The target is an SgcJ/EcaC family oxidoreductase from an Actinomycetes bacterium.

Target sequence: MVSPEQVQHVVDAYVAGTNAEERAAVLALFRPDAVWHDPVGQPPHVGHEGIGAFWDQVHALAERIELVPGDVIVAGNEAAMVFKIHTVVGGTSMEMDAVEIFEIGDDGRIVTLKAYWDMSRARTRPERG

Starting nanobody, numbered sequentially along the chain: EVQLVESGGGLVQPGGSLRLSCAASDYTFRLYGMGWYRQAPGKGREFVAAITSGGRTYYADSVKGRFTISRDNSKNTVYLQMNSLRAEDTAVYYCAAATYETLYYPYWGQGTQVTVSS

Predicted structure:
């Protein structure tokens, strides 16, 4: 069974890797057969191939992506992270509150990641150069 | 809803050139980030090039110096000029369009085949 410290470490590594745009480091946090729901309710991204394609899509079309973590609550082998996501797409800066739920396997890798967000709650402004 | 139609694909010899076009149906085209992606048989879709609404460009390392993305907002069209083509550039090329709202589920075109072969 993974320790709470190991679960917290995975969450921290996910945030740091995403903000540093380190594709390989982030993919390595996931099991080869992991499932990433983003957002929940849409077709998921499955395995390193699906998750990698999703990564490539998002990071290429967005001029900038930044995760700003708030509270992270660890319970057993799972964590809930409240965070803000800041993106710049097509010259528009957007900030939105989101929650991600991490399920970590006994090998210390992500089995399931579920992202909860609602675009109607996004805050926007035109991006200045 | 945005409709994206790619054109300009075809068969070309190594070292040759092609220009792809992607026409968008939405008069708010100037507000979209636009990109080109490609997918070879048996591989995942990979990023090729992107251009912001303001005209800033980004390229995959594998195409830098050979490919140029551009846009013409008066024609609602994005282009990909592909020079010095190589066999590994063979793929179906897809146009993508996104605002901040559709980043995770952008609009995609149907694709146009590019084949680089002797």
């Amino acid at each position: 069974m993974v320790s709470p410290e190991q679960v917290q470490h995975v969450v921290d590594a996910y945030v740091a890797g995403t903000n540093a745009e380190e594709r390989a480091a982030v993919l390595a946090l996931f099991r080869p057969d992991a499932v990433w729901h983003d957002p929940v309710g849409q077709p998921p991204h499955v395995g390193h191939e699906g998750i990698g394609a999703f990564w490539d899509q998002v990071h290429a079309l967005a001029e900038r992506i930044e995760l700003v973590p708030g509270d992270v609550i660890v319970a057993g082998n799972e964590a809930a992270m409240v965070f803000k996501i800041h993106t710049v797409v097509g010259g528009t800066s957007m900030e939105m509150d989101a929650v991600e739920i991490f399920e970590i396997g006994d090998d210390g890798r992500i089995v399931t990641l579920k992202a909860y967000w609602d675009m109607s709650r996004a805050r926007t402004r035109p991006e200045r150069g | 809803e945005v409709q994206l139609v790619e054109s300009g694909g075809g068969l070309v010899q190594p070292g040759g050139s092609l220009r792809l076009s992607c026409a968008a149906s939405d008069y708010t085209f100037r507000l979209y980030g636009m990109g080109w992606y490609r997918q070879a048989p048996g591989k995942g879709r990979e990023f090729v090039a992107a251009i912001t609404s303001g005209g800033r460009t980004y390229y995959a390392d594998s195409v830098k110096g050979r490919f140029t993305i551009s846009r013409d907002n008066s024609k609602n069209t994005v282009y990909l000029q592909m020079n010095s083509l190589r066999a590994e550039d063979t793929a179906v090329y897809y146009c993508a369009a996104a605002t901040y709202e559709t980043l995770y589920y952008p609009y995609w075109g149907q694709g146009t085949q590019v084949t680089v072969s002797s």

All structures here are computed rather than measured, and each change in binding reflects how a model judges that variant's interface.

## Step 1: G33K

The binder's Gly33, in CDR1, just grazes target Leu61 and Gly90. Lysine here is predicted to weaken binding sharply, so the starting design remains the template for the next swap. The variant cannot be placed on the target with confidence; a long, charged side chain probably has no room where glycine sat.

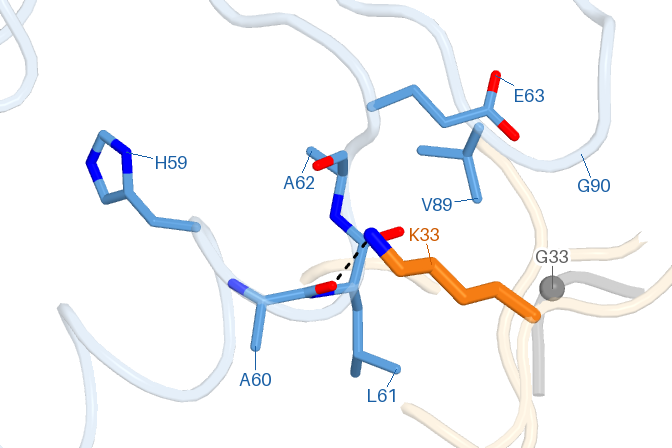
G33K near target Leu61, Val89 and Gly90, with the old side chain in gray, the new one in orange and target residues in blue. Here and below, any dashes link polar atoms that lie close in one sampled model; the text follows the consensus of the predictions, so the two can differ.

## Step 2: Y32K

Tyr32, also in CDR1, has no consistent contact with the target. The swap is predicted to weaken binding and is dropped. Lys32 only brushes target Gly90, so the contacts do not explain the loss, though the aromatic ring may help support the binder's own loops.

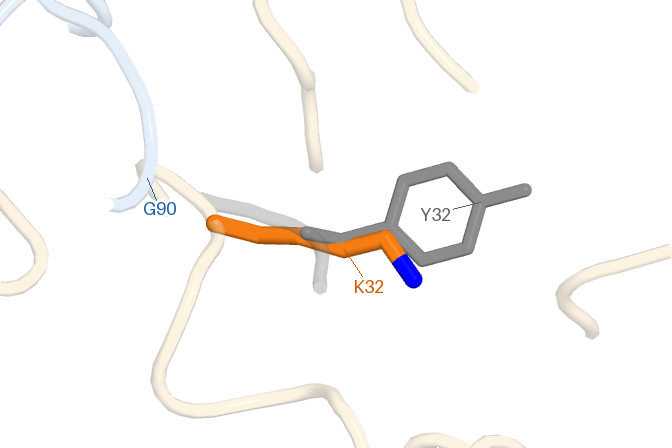
Y32K beside target Gly90.

## Step 3: Y58R

In CDR2, Tyr58 makes only glancing contact with target Glu63. Arginine is predicted to strengthen binding, and this variant becomes the template. Arg58 forms a salt bridge with target Glu21, hydrogen-bonds to the backbone of His59 and packs against Ala60. Its long, positive side chain seems to suit this acidic edge of the site, outweighing a lost hydrogen bond from binder Ser53 to the target's Gly90 backbone.

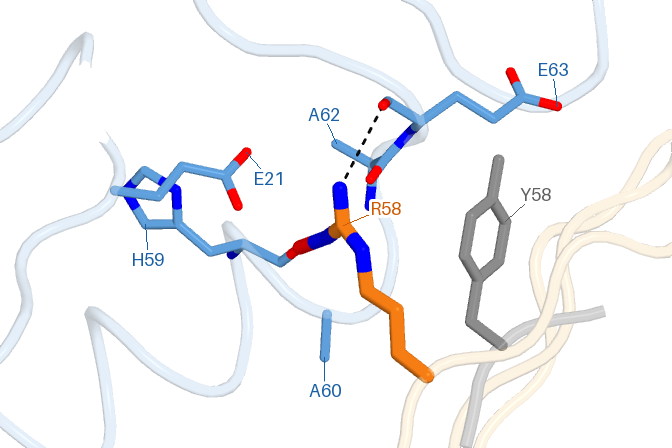
Y58R with target Glu21, His59, Ala60 and Glu63.

## Step 4: L31S

Leu31 of CDR1 lightly touches target Gly90. With serine, predicted binding is essentially unchanged, and the template keeps leucine. Ser31 skims target Val89 and Gly90, suggesting a rim position where hydrophobic bulk adds little.

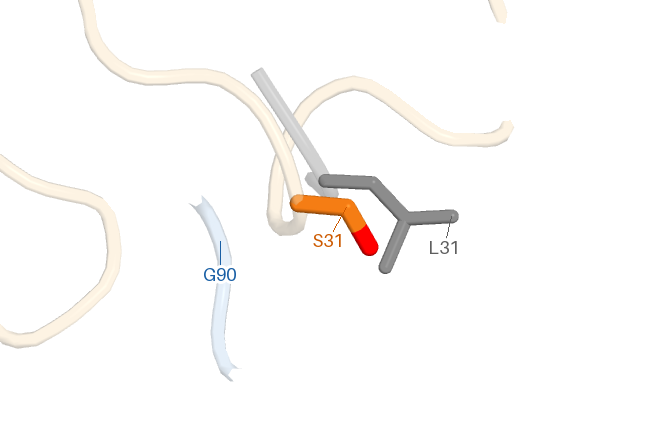
L31S beside target Gly90.

## Step 5: L103R

Leu103, in CDR3, nestles against target Val58, Leu61, Ala62 and Val89, while its backbone hydrogen-bonds to Gln57. The model predicts weaker binding with arginine, so leucine stays. Arg103 keeps the backbone bond but loses the packing, and binder Tyr100 slips off target Thr92. A charged group is probably a poor match for this nonpolar pocket.

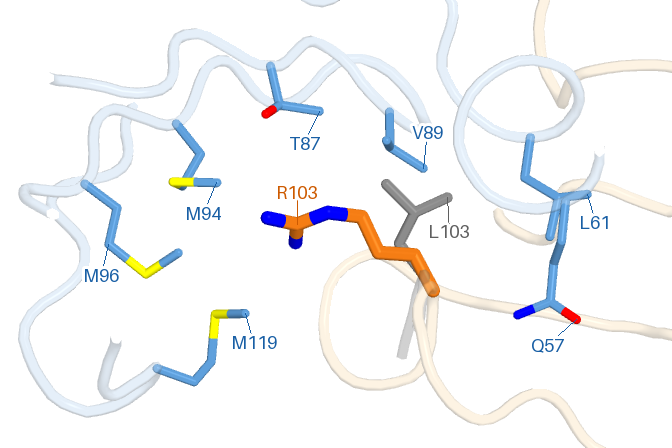
L103R among target Gln57, Leu61, Val89 and Met94.

## Step 6: P106W

Pro106 of CDR3 rests on Gln57 and Leu61 in a target helix. Tryptophan is predicted to weaken binding greatly and is not kept. It contacts target Gln57 and Ala60 but no longer Leu61, and binder Leu103 loses target Ala62. Although the binder's Ser53 regains its hydrogen bond, the large ring and the loss of proline's rigidity may unsettle CDR3.

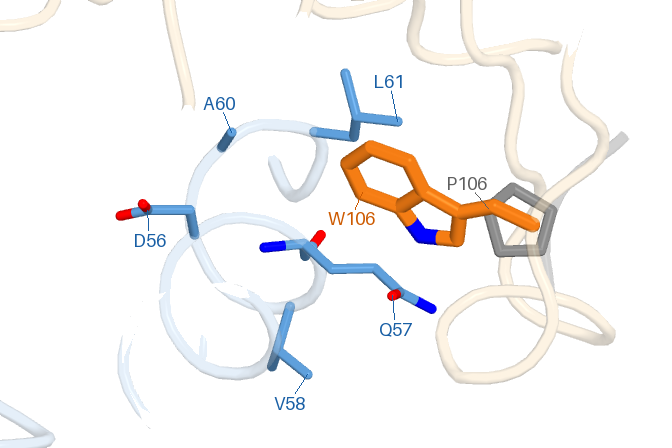
P106W against target Gln57, Ala60 and Leu61.

## Step 7: T57I

The binder's Thr57, in CDR2, makes no lasting contact with the target. Isoleucine is predicted to strengthen binding and joins the template. Ile57 makes no steady contact either, but elsewhere binder Leu31 packs on target Gly90, Ser53 recovers its bond to that residue's backbone, and framework Tyr37 bonds to the backbone of target Asp56. The effect looks indirect, perhaps through the way CDR2 is held.

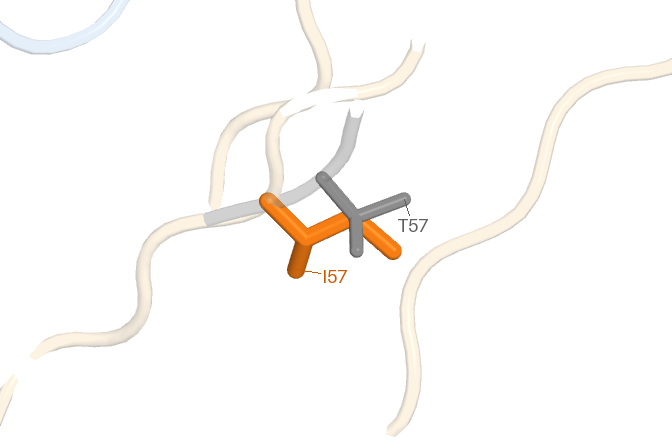
T57I, with no target residue close enough to be drawn.

## Step 8: R58K/Y105D/P106L

In the template, Arg58 pairs with target Glu21 and bonds to the backbone of His59, Ala60 and Ala62. Tyr105 lies on target Pro39 and Gln42, and Pro106 on Gln57. Together the swaps are predicted to weaken binding, and none is retained.

Lys58 keeps the salt bridge and the His59 bond but not the other backbone bonds, although binder Arg56 picks up target Ala62. Asp105 gives up the tyrosine's packing, while Leu106 contacts target Gln57 and Leu61. The losses at positions 58 and 105 are plausible causes, but their effects cannot be separated.

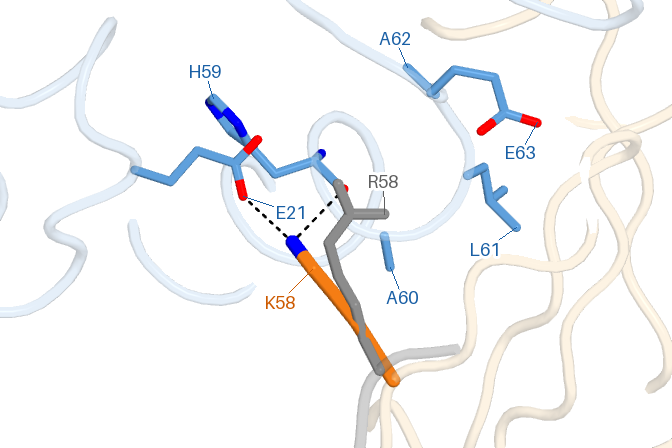
R58K with target Glu21, His59, Ala60 and Ala62.

## Step 9: L31V/G33F/T52I

Binder Leu31 packs on target Gly90, Gly33 grazes Leu61 and Val89, and Thr52 both packs against and hydrogen-bonds to Glu63. Predicted binding weakens severely, leaving the template as it is. No reliable pose emerges. Phenylalanine may crowd position 33, as lysine seemed to, and isoleucine lacks the hydroxyl of Thr52, but no single swap can be blamed.

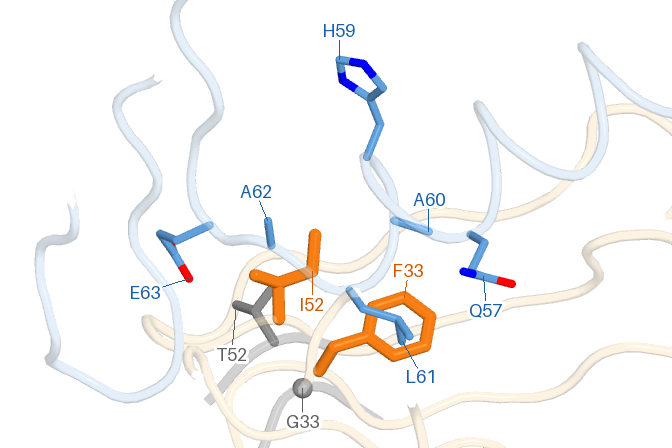
T52I and G33F laid onto the earlier design's pose, near target Ala60, Leu61 and Glu63.

## Step 10: G33S/T99N/Y104R

Binder Gly33 lightly touches target Leu61 and Val89, and Thr99 in CDR3 grazes Val89. Tyr104 packs against target Phe54, Val58 and Trp117, with a backbone bond to Gln57. The combination is predicted to strengthen binding, and all three swaps enter the template.

Ser33 packs on target Leu61 and hydrogen-bonds to its backbone, while Asn99 still only grazes Val89. Arg104 loses target Val58, keeps the other contacts and adds a salt bridge to Asp38. Arginine plausibly suits this spot because it can lie against aromatic rings while reaching an acid, though this step cannot apportion the gain.

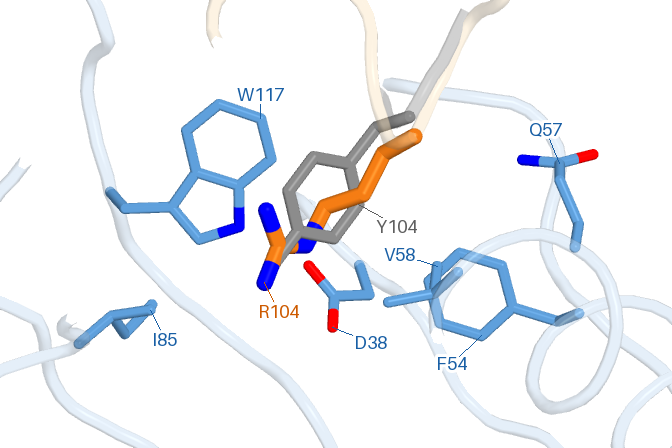
Y104R among target Asp38, Phe54, Gln57 and Trp117.

## Step 11: N99T

This swap restores the original threonine where binder Asn99 brushes target Val89. It is predicted to weaken binding, so asparagine stays. Thr99 touches Val89 just as lightly, and binder Tyr100 even regains packing there. Asparagine thus appears to contribute in a way the contacts do not reveal, possibly through the shape of CDR3.

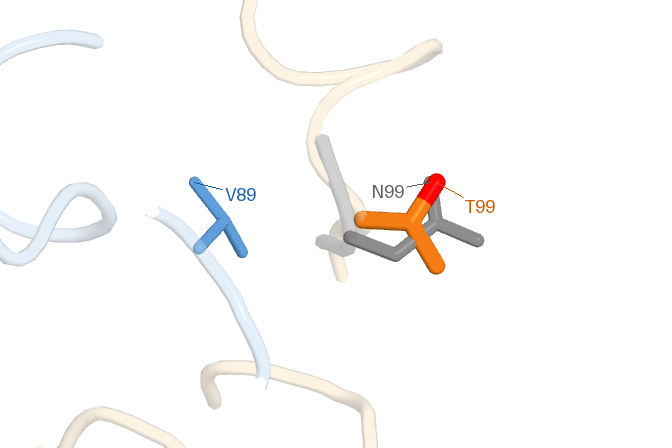
N99T beside target Val89.

## Step 12: L31Q

In the current template, Leu31 only skims target Gly90. Glutamine leaves predicted binding about where it was and is not adopted. It makes the same faint contact, which agrees with the serine result: this position seems to accept polar side chains without benefit.

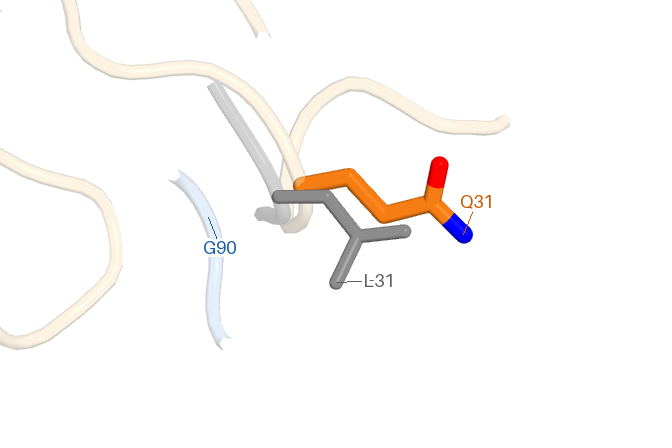
L31Q beside target Gly90.

## Step 13: S33G

Binder Ser33, which packs on target Leu61 and bonds to its backbone, is returned to glycine. Weaker binding is predicted, and the template retains serine. Gly33 loses the hydrogen bond and merely grazes target Leu61 and Val89, although binder Leu31 regains Gly90. This isolates a contribution from serine, probably because it offers a hydroxyl while fitting a tight space.

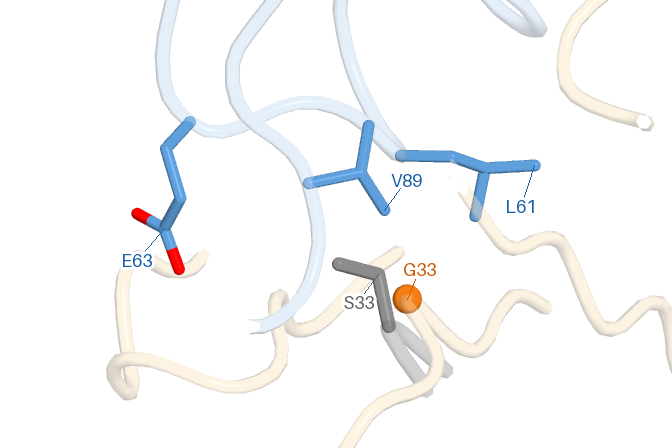
S33G near target Leu61, Glu63 and Val89.

## Step 14: Y100I

Tyr100 of CDR3 lies across target Thr92, Met94 and Thr124. Isoleucine is predicted to make no real difference to binding, so tyrosine remains. Ile100 packs along target Thr87, Val88, Val89, Thr92, Ser93 and Met94. Binder Thr52 and Arg58 gain contacts, while Ala98 and Leu103 lose some. The changes seem to balance, and an aromatic ring looks dispensable here.

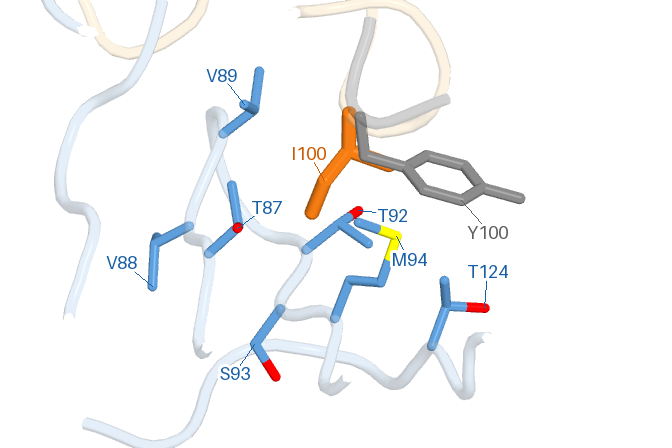
Y100I with target Thr87, Val89, Thr92, Met94 and Thr124.

## Step 15: L103W

Binder Leu103 occupies the pocket of target Val58, Leu61, Ala62 and Val89 and bonds through its backbone to Gln57. Tryptophan is predicted to weaken binding and is set aside. The ring keeps target Val58 and Val89 and reaches Ile65, Ile85 and Thr87, but Leu61, Ala62 and the Gln57 bond are lost. Neighboring CDR3 contacts also rearrange. Being hydrophobic is apparently not enough, as the larger side chain seems to shift the loop.

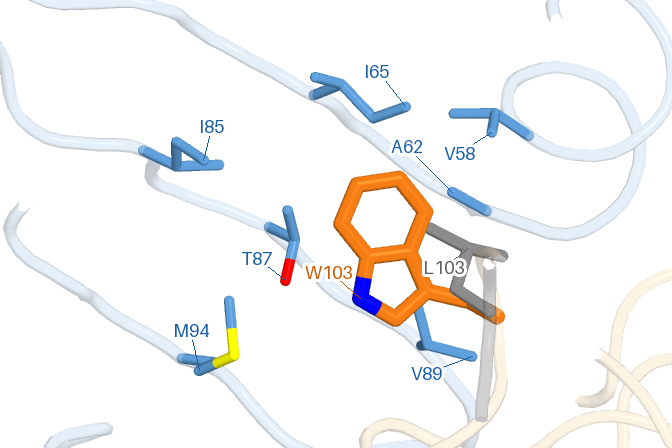
L103W among target Val58, Ile65, Ile85, Thr87 and Val89.

## Step 16: S33A/G54A/L103Q

Binder Ser33 bonds to the backbone of target Leu61, Gly54 in CDR2 bonds through its own backbone to Glu63, and Leu103 fills its nonpolar pocket. This set is predicted to weaken binding drastically and is discarded.

Ala33 keeps the packing but not the hydrogen bond, while Ala54 preserves its backbone bond. Gln103 packs only on target Thr87 and Val89 and loses the Gln57 bond, and binder Ser53 loses its bond to target Gly90. Earlier single swaps make positions 33 and 103 likely contributors, without excluding 54.

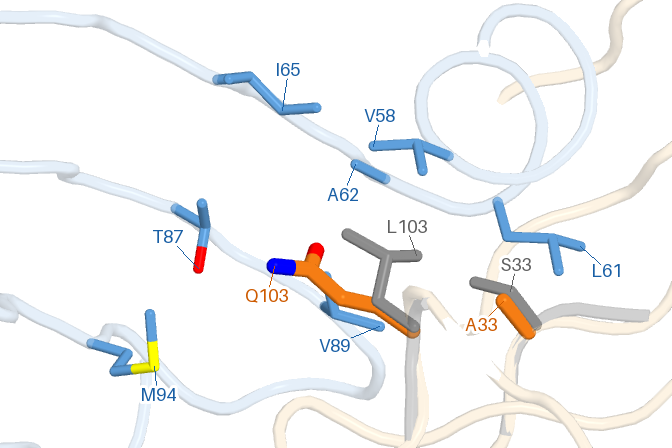
L103Q and S33A with target Val58, Leu61, Thr87 and Val89.

## Step 17: S33I/N99L/E101Q

In the template, Ser33 holds target Leu61, Asn99 skims Val89 and Glu101 packs on Met119. The model predicts far weaker binding, and none of the swaps carries forward. The variant has no dependable pose. Crowding by Ile33 would fit the other bulky residues tried there, but the changes at 99 and 101 may also matter.

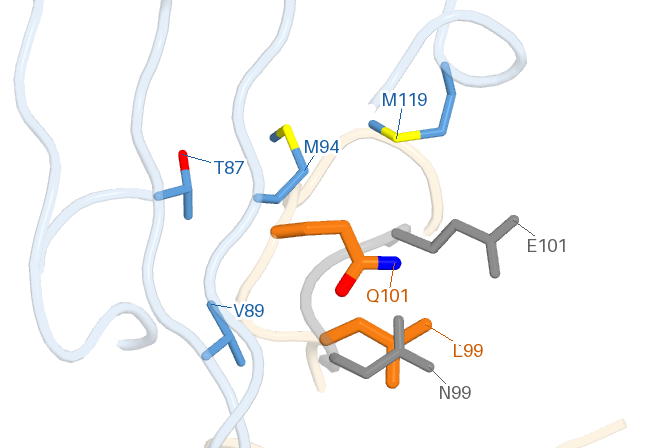
E101Q and N99L laid onto the earlier design's pose, near target Val89, Met94 and Met119.

## Step 18: Y100G

Binder Tyr100 covers target Thr92, Met94 and Thr124. Removing its side chain is predicted to weaken binding, so the template stands. Gly100 makes only faint contact with target Val89, Met94 and Met119. Since isoleucine is tolerated, the position probably needs nonpolar bulk, and glycine may also loosen the loop.

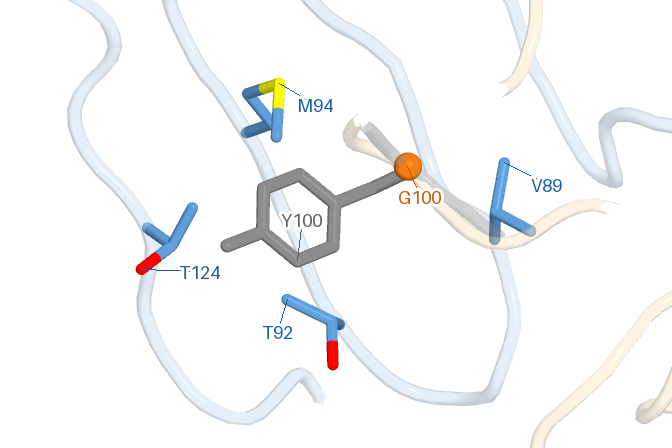
Y100G with target Val89, Thr92, Met94 and Thr124.

## What the predictions favor

The best design is the template from step 10, carrying G33S/T57I/Y58R/T99N/Y104R. It is predicted to bind much more strongly than the start, with moderate confidence in the modelled interface.

Final sequence: EVQLVESGGGLVQPGGSLRLSCAASDYTFRLYSMGWYRQAPGKGREFVAAITSGGRIRYADSVKGRFTISRDNSKNTVYLQMNSLRAEDTAVYYCAAANYETLRYPYWGQGTQVTVSS

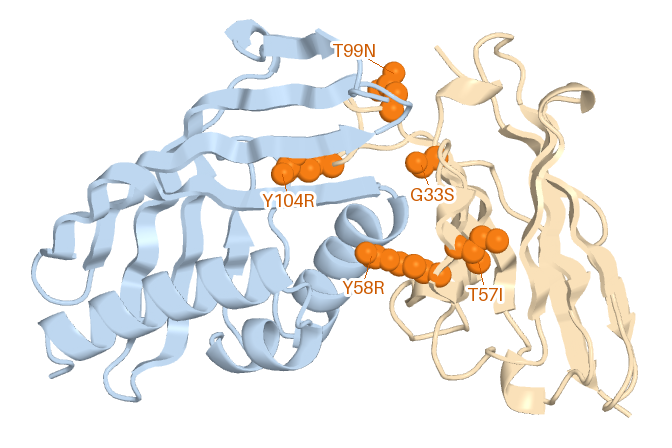
The whole final complex, with the target in pale blue, the binder in pale orange and side chains that differ from the start as orange spheres.

The predictions favor a binder that fits closely around the target helix bearing Gln57, Val58 and Leu61. In CDR3, leucine at 103 fills the nonpolar pocket and preserves a backbone bond to target Gln57, while proline at 106 sits compactly on the helix. Position 100 needs bulk against target Thr92 and Met94, from either tyrosine or isoleucine. In CDR1, position 33 favors a small serine that can bond to the target's Leu61 backbone.

Around this core, the favored binder puts positive charge opposite target acids: Arg58 at Glu21, and Arg104 at Asp38 beside Phe54 and Trp117, though the latter swap is never tested alone. Binder Ile57 and Asn99 help without clear contacts of their own, and position 31 is tolerant.

The predictions argue against bulky side chains at binder position 33, charged or oversized ones at 103, tryptophan at 106, glycine at 100 and lysine in place of Tyr32.